Scientist: The target is a nucleoside triphosphate pyrophosphatase from Gammaproteobacteria: MSHTGPLILASTSVARRRLLERLRIPFLTDAPEIAETPQQGETAAALAGRLAIAKAHAVAARHQAGLVIGGDQTADCAGTLLNKPLSRTAARAQLRSASGRRVVFHSGICIVDAASGQCMHETVPVTVEFRKLDPQAIARYVDCEPALHAAGSFHIEGLGVSLFERVSSDDPSSLVGLPLITLCRLLRSFDYEVLDHASLATPPDSR

The starting binder is a nanobody: DVQLQASGGGSVQAGGSLRLSCVASQNILSFIVIGWYRQVPGSQRERVALIFQDKPYYAGSVEGRFTISRDNAKNSIYLQMNNLKPEDSAVYYCRAVLINPYWGQGTQVTVSS

Computed backbone of the complex, before any changes:
Amino acid sequence: MSHTGPLILASTSVARRRLLERLRIPFLTDAPEIAETPQQGETAAALAGRLAIAKAHAVAARHQAGLVIGGDQTADCAGTLLNKPLSRTAARAQLRSASGRRVVFHSGICIVDAASGQCMHETVPVTVEFRKLDPQAIARYVDCEPALHAAGSFHIEGLGVSLFERVSSDDPSSLVGLPLITLCRLLRSFDYEVLDHASLATPPDSR
Amino acid sequence: DVQLQASGGGSVQAGGSLRLSCVASQNILSFIVIGWYRQVPGSQRERVALIFQDKPYYAGSVEGRFTISRDNAKNSIYLQMNNLKPEDSAVYYCRAVLINPYWGQGTQVTVSS
């Protein structure tokens, strides 16, 4: 029937694919191939939402049927969009500017039904509160874990936890790259219940 | 506040042609995607044609017969429908996505054998 097509992740991100795999549901991947340049004056939150929506629609346009999931993640500190540092010098500078401050990550998610055009989207914030960091602590962190391809210059699932006072989120997976609680809720709006599609646990050998 | 005004529907014999128009209240380049959907009473609305990043995409049932185009200066999109068939009879809606989707009021197309 028109809404029984595949679930499709519109992403080339290994992290997002691995997060979606946690749900134990079948899905395809397809590359969105869109420009991700911020628009002038665009906030981090608006950018994450717009890119998640654009990725979902790009892939949906190429499929006759299916539920297409788009995602994107941005970060800001005091309203300033954070880029990937790409060098140790830039990473130290970014951590110095984040010291004692809040960095907010915005995880945008969008689902498009390729056949009907029905669309649902949401942007999920995660707040990371940095402790005050002296220059020696920053240098030691970057030397131990050069997170040069992560906005914010840290890896939350690694040594980065040593830099924080607190992480606040309604959706634990959103900081990693895909807000899974939100995703499951949005899928239910398309009559897709994750628990009806998840693979069963392997039974004991006695059976 | 986005408004879409669709027009150009009507009755036509099978094999005929119609051109639908949709005028947007704002610059159509600001939309992530814009296009046409159709609905037969009692059925779900289905995609007909859309434009994403200047590239057209068509439902398989209309490819080769329908052409979507736009005129940025007039904030308008068009659907040229050729070789119409009775199964193309439906209410046609234009749709644009900025953050949320916006729908036109629809225009009836009736194709008689």

Where do they meet?

Colleague: The target offers a helical face running from Arg50 to Arg62, a strand carrying Gly117, Cys119 and His121, and loops around Glu33, Gln64 and Ala115. Numbering is sequential along each chain, with no antibody scheme. All the structures and changes in binding are computed, not measured.

Scientist: What does Asn100Asp do in the binder's CDR3?

Colleague: It is predicted to be helpful. Aspartate keeps asparagine's hydrogen bond to target His121, and binder Pro101 now rests against target Cys119. A charged acceptor may suit the histidine better. This becomes the working design.

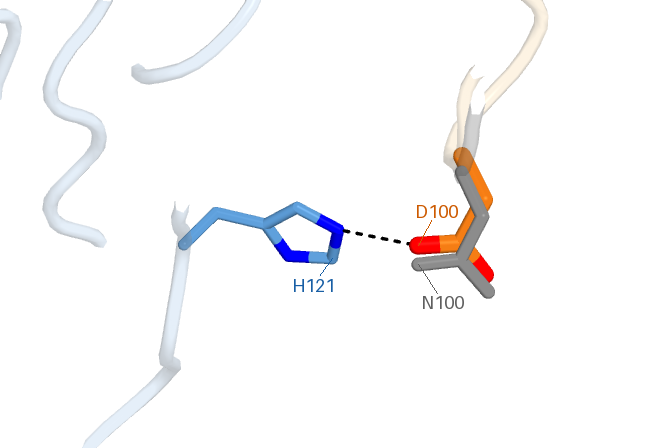
Asn100Asp beside target His121, with the old side chain gray, the new one orange and target residues blue. Each close-up shows one of several predicted models, with close polar atoms joined by dashes; the text follows the consensus of the predictions, so the two can differ.

Scientist: And Gln53Lys, in CDR2?

Colleague: Predicted affinity falls. Glutamine only grazes the target's Glu33 loop, whereas lysine hydrogen-bonds to the Glu33 backbone, and binder Ile99 reaches target Arg50. But binder Ile32 and Phe52 lose their contacts with target Ile53 and Ile34, respectively. The lost hydrophobic packing probably outweighs the gains, so glutamine stays.

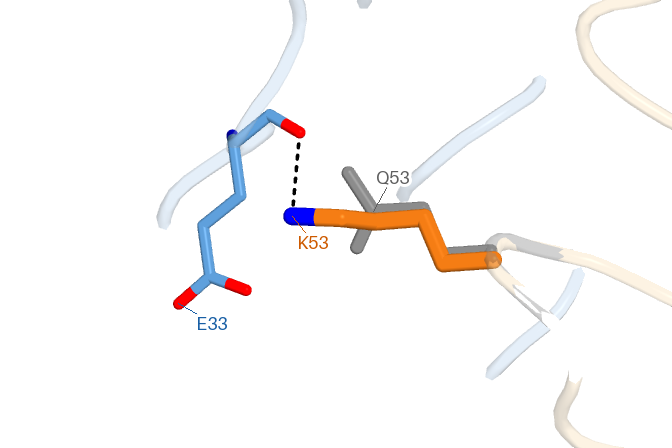
Gln53Lys near target Glu33, with the old binder laid onto the new pose.

Scientist: How does Ile32Arg fare in CDR1?

Colleague: It is strongly disfavored by the calculation. Isoleucine lies against target Ile53 and Ala54, while the arginine design has no reliable placement on the target. A long, charged side chain presumably fits this nonpolar patch badly.

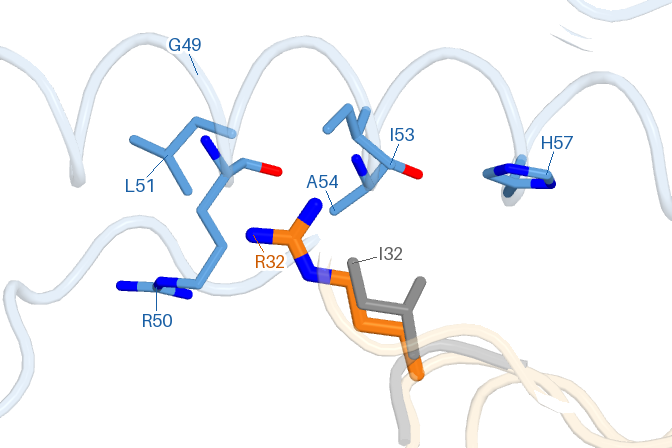
Ile32Arg laid onto the earlier pose, near target Arg50, Ile53, Ala54 and His57.

Scientist: What about Tyr57Asp in CDR2 together with Arg95Tyr in CDR3?

Colleague: The pair underperforms badly in silico. In the working design, Tyr57 covers target Ala61 and Arg62, and Arg95 lies against target Gly117, hydrogen-bonding to its backbone. With both replaced, the modelled complex is too uncertain to read, and this design alone cannot assign the blame.

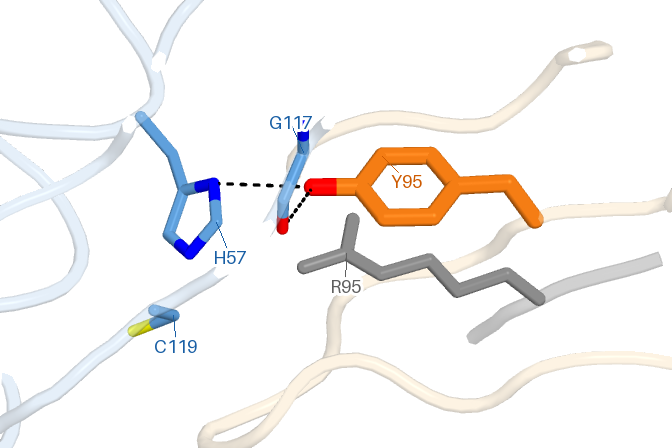
Arg95Tyr with target His57, Gly117 and Cys119.

Scientist: Suppose the only mutation is Tyr57Leu?

Colleague: The predicted effect is sharply negative, and no dependable binding arrangement emerges. Leucine is hydrophobic, but it may lack the broad, flat surface that tyrosine lays over target Ala61 and Arg62.

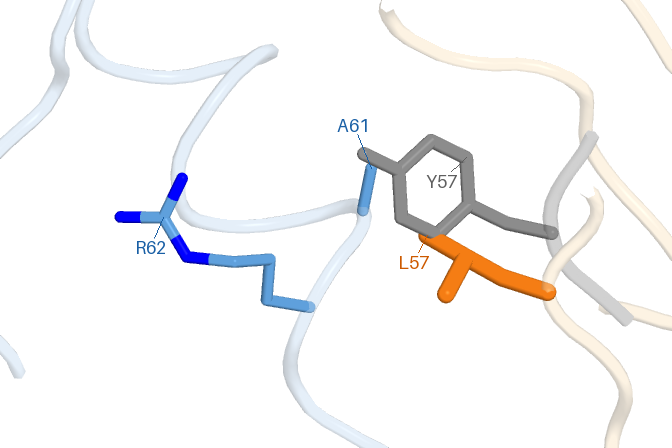
Tyr57Leu next to target Ala61 and Arg62.

Scientist: What happens with Ile99Met and Asp100Gln in CDR3?

Colleague: Together they are predicted to be harmful. Isoleucine only brushes target Ile53 and His121; methionine settles against Ile53, and its backbone hydrogen-bonds to His121. Glutamine, however, finds no lasting partner where aspartate had its own bond to His121. That loss may be the cost, though the mutations aren't separated. Neither is kept.

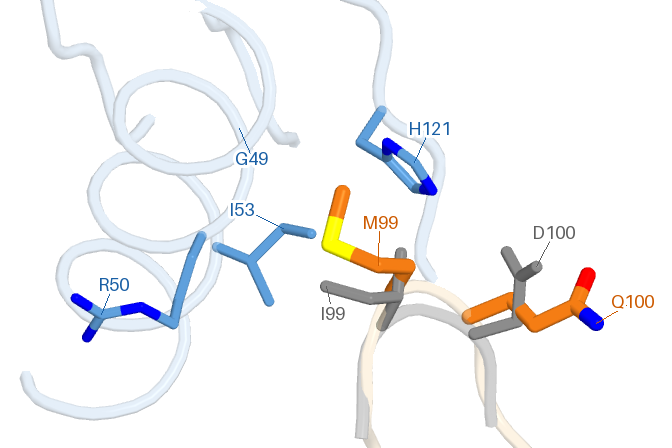
Ile99Met and Asp100Gln near target Arg50, Ile53 and His121.

Scientist: And Leu50Pro in CDR2 with Arg95Gln in CDR3?

Colleague: Predicted affinity rises. Proline gives up leucine's contact with target Ala61, but binder Arg47 moves against that alanine, and binder Phe52 meets target His57. Glutamine retains the hydrogen bond to the target's Gly117 backbone, without arginine's packing there. Shorter side chains may let the surfaces settle together, although neither mutation can take the credit alone. Both join the working design.

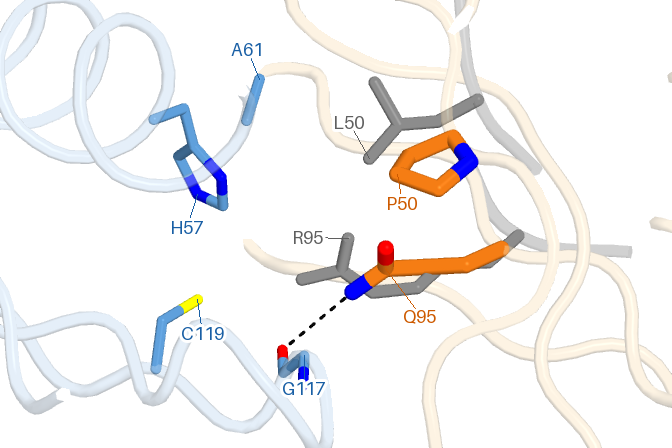
Leu50Pro and Arg95Gln with target His57, Ala61, Gly117 and Cys119.

Scientist: What does Val97Ala do, also in CDR3?

Colleague: It causes a steep fall in predicted affinity. Valine presses against target His57, and with alanine the binder cannot be placed with any certainty. Removing two methyl groups probably leaves too little nonpolar surface against the ring.

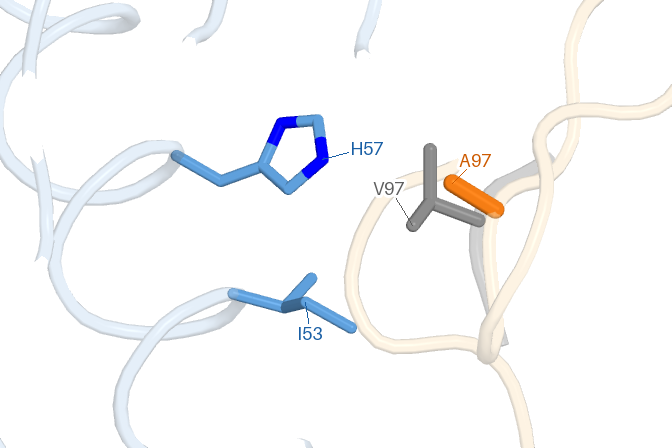
Val97Ala facing target Ile53 and His57.

Scientist: How about Pro101Val, further along that loop?

Colleague: That is predicted to be harmless, but no real gain. The residue trades target Cys119 for His57. Binder Arg47 leaves target Ala61 for Gln64, Ala115 and a hydrogen bond to the Ala114 backbone. Meanwhile, binder Phe52 loses target His57, and binder Gln95 loses its bond to Gly117. The changes seem to cancel, and proline stays.

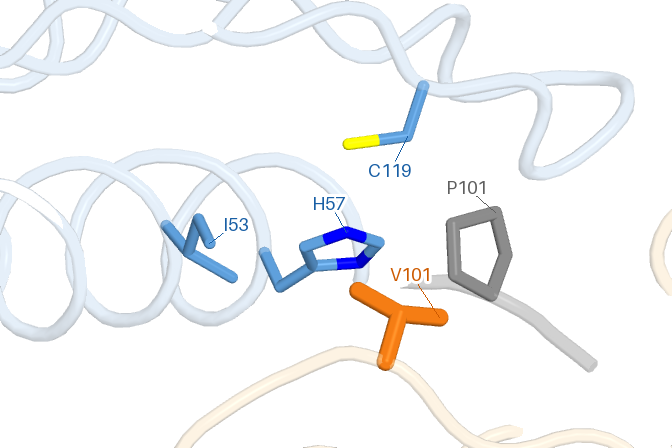
Pro101Val among target Ile53, His57 and Cys119.

Scientist: And Pro101Leu?

Colleague: The calculation disfavors it heavily. Leucine keeps proline's contact with target Cys119 and adds Gln118, and the backbone of binder Ile99 bonds to target His121, while binder Arg47 loses target Ala61. Those contacts don't explain so large a drop. Since valine is tolerated, leucine may simply be too long.

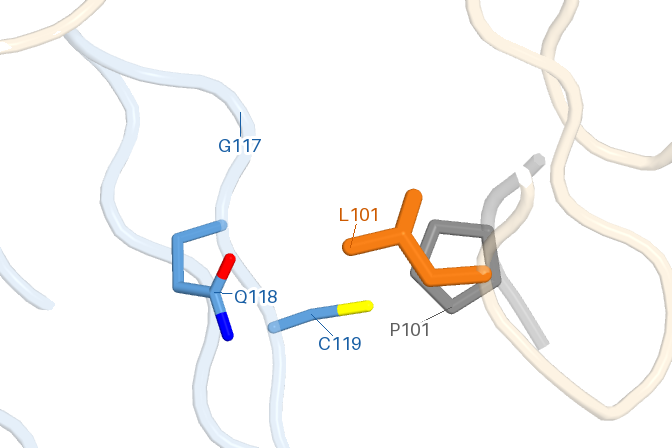
Pro101Leu beside target Gly117, Gln118 and Cys119.

Scientist: What comes of Val97Thr?

Colleague: It underperforms by a wide margin in silico. Threonine merely skims target Ile53 and His57, where valine sat firmly against the histidine. Binder Ile99 and Trp103 gain contacts with the target strand, but binder Arg47, Tyr57 and Tyr58 lose theirs with target Ala61, Arg62 and Gln64, respectively. Threonine has nearly valine's shape, so this and the alanine result suggest a need for both bulk and hydrophobicity.

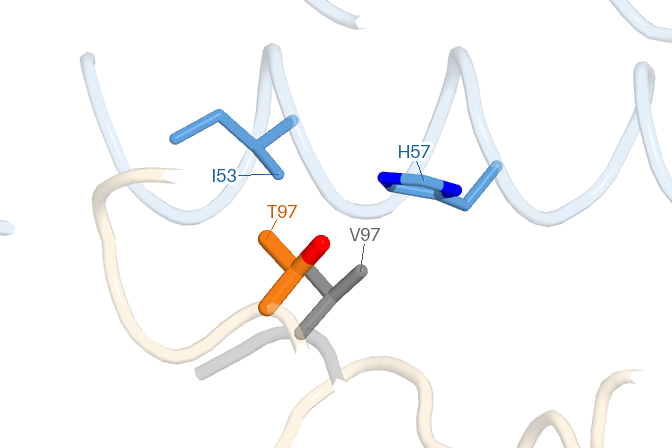
Val97Thr facing target Ile53 and His57.

Scientist: What about the same exchange in CDR1, Val33Thr?

Colleague: Here the predicted effect is positive. Valine leans on target His57, while threonine sits only lightly against His57, Ala58 and Ala61. Binder Phe52 loses His57, and binder Arg47 shifts from target Ala61 to Gln64, Ala115 and the Ala114 backbone. Looser contact here may help the framework seat itself, but Arg47 shifts likewise with Pro101Val for no net gain, so the explanation is incomplete. Thr33 enters the working design.

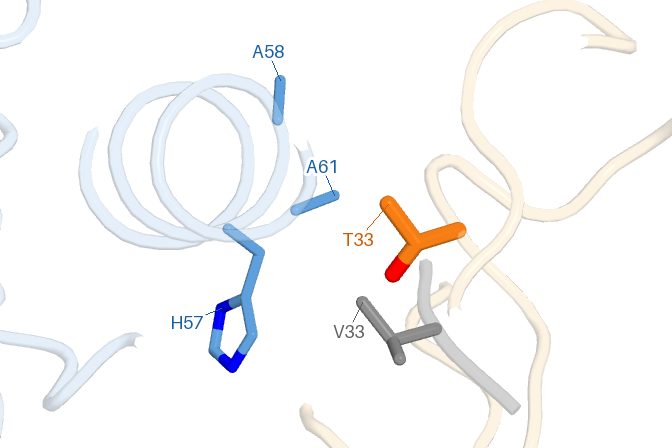
Val33Thr near target His57, Ala58 and Ala61.

Scientist: How does Tyr57Asp do by itself?

Colleague: It is predicted to be very harmful, leaving no credible model of the complex. Aspartate might seem a natural partner for target Arg62, but as with leucine, the ring that covered Ala61 and Arg62 is gone. That broad contact appears to matter more than a complementary charge.

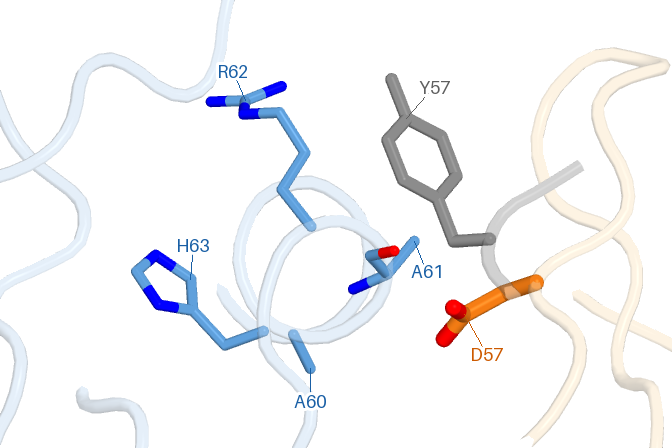
Tyr57Asp beside target Ala60, Ala61, Arg62 and His63.

Scientist: And Thr33Leu with the reversion Pro50Leu?

Colleague: Predicted affinity falls a long way. Leu33 presses on target His57, and binder Ile32 regains target Ile53. Leu50 touches target Ala61, as proline also does in the working design. Binder Arg47, though, loses target Gln64, Ala114 and Ala115. Extra bulk at either position could be holding the framework away from those loops.

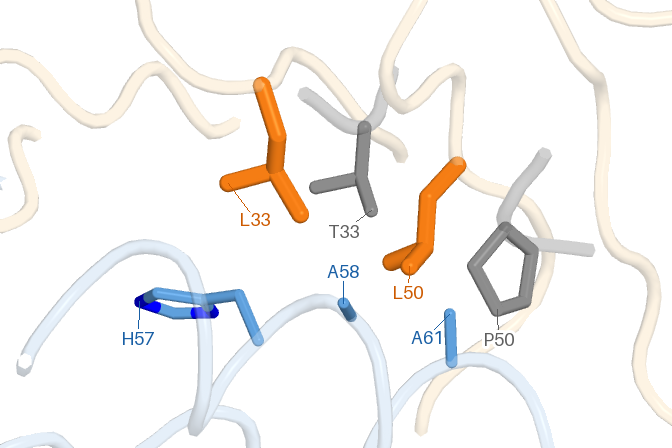
Thr33Leu and Pro50Leu with target His57, Ala58 and Ala61.

Scientist: What about Thr33Ile with Phe52Tyr in CDR2?

Colleague: This design is strongly disfavored by the calculation. Isoleucine bears on target His57 more firmly than threonine. Tyrosine keeps phenylalanine's contacts with target Ile34 and Ala58 and hydrogen-bonds to the Glu33 backbone, but loses the packing against Glu33 and Arg62. Binder Arg47 also loses its bond to target Ala114. Crowding at 33 is plausible, but either mutation could be responsible.

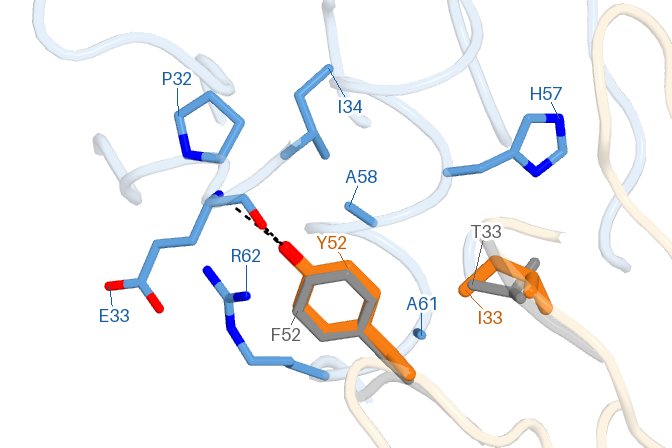
Thr33Ile and Phe52Tyr among target Glu33, Ile34, His57, Ala58 and Arg62.

Scientist: Which design is best overall?

Colleague: The one with Val33Thr, Leu50Pro, Arg95Gln and Asn100Asp. It far outperforms the start in silico, and its interface is modelled with confidence.

Its sequence is: DVQLQASGGGSVQAGGSLRLSCVASQNILSFITIGWYRQVPGSQRERVAPIFQDKPYYAGSVEGRFTISRDNAKNSIYLQMNNLKPEDSAVYYCQAVLIDPYWGQGTQVTVSS

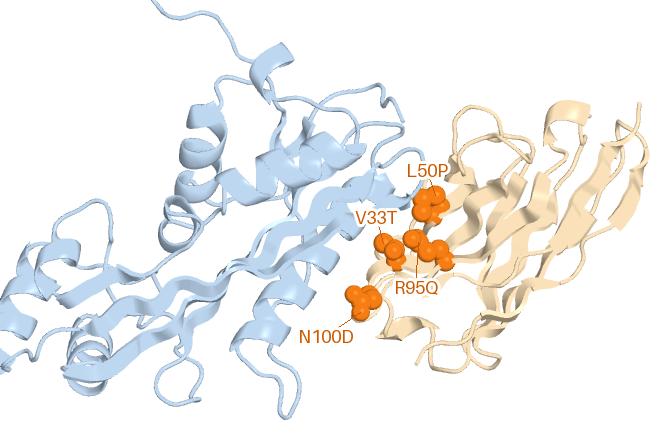
The final complex, with the target pale blue, the binder pale orange and side chains that differ from the start as orange spheres.

Scientist: So what does this target want from a binder?

Colleague: The predictions favor well-fitted nonpolar side chains along its helix: binder Ile32 on Ala54 and Ala58, Val97 on His57, and the Tyr57 ring over Ala61 and Arg62, with Phe52 bridging to the Glu33 loop. In the framework, Arg47 hydrogen-bonds to the target backbone at Ala60, Ala61, His63, Ala114 and Ala115, while Tyr37 and Trp103 rest against Gly117, though none of these three is varied.

They also favor threonine at binder position 33, Pro50 paired with Gln95, aspartate at 100, and a compact proline or valine at 101. They disfavor arginine at 32, lysine at 53, losing the ring at 57, a smaller or more polar residue at 97, leucine at 101 and, less certainly, extra bulk at 33. A new hydrogen bond appears to be a poor trade when it costs packing elsewhere.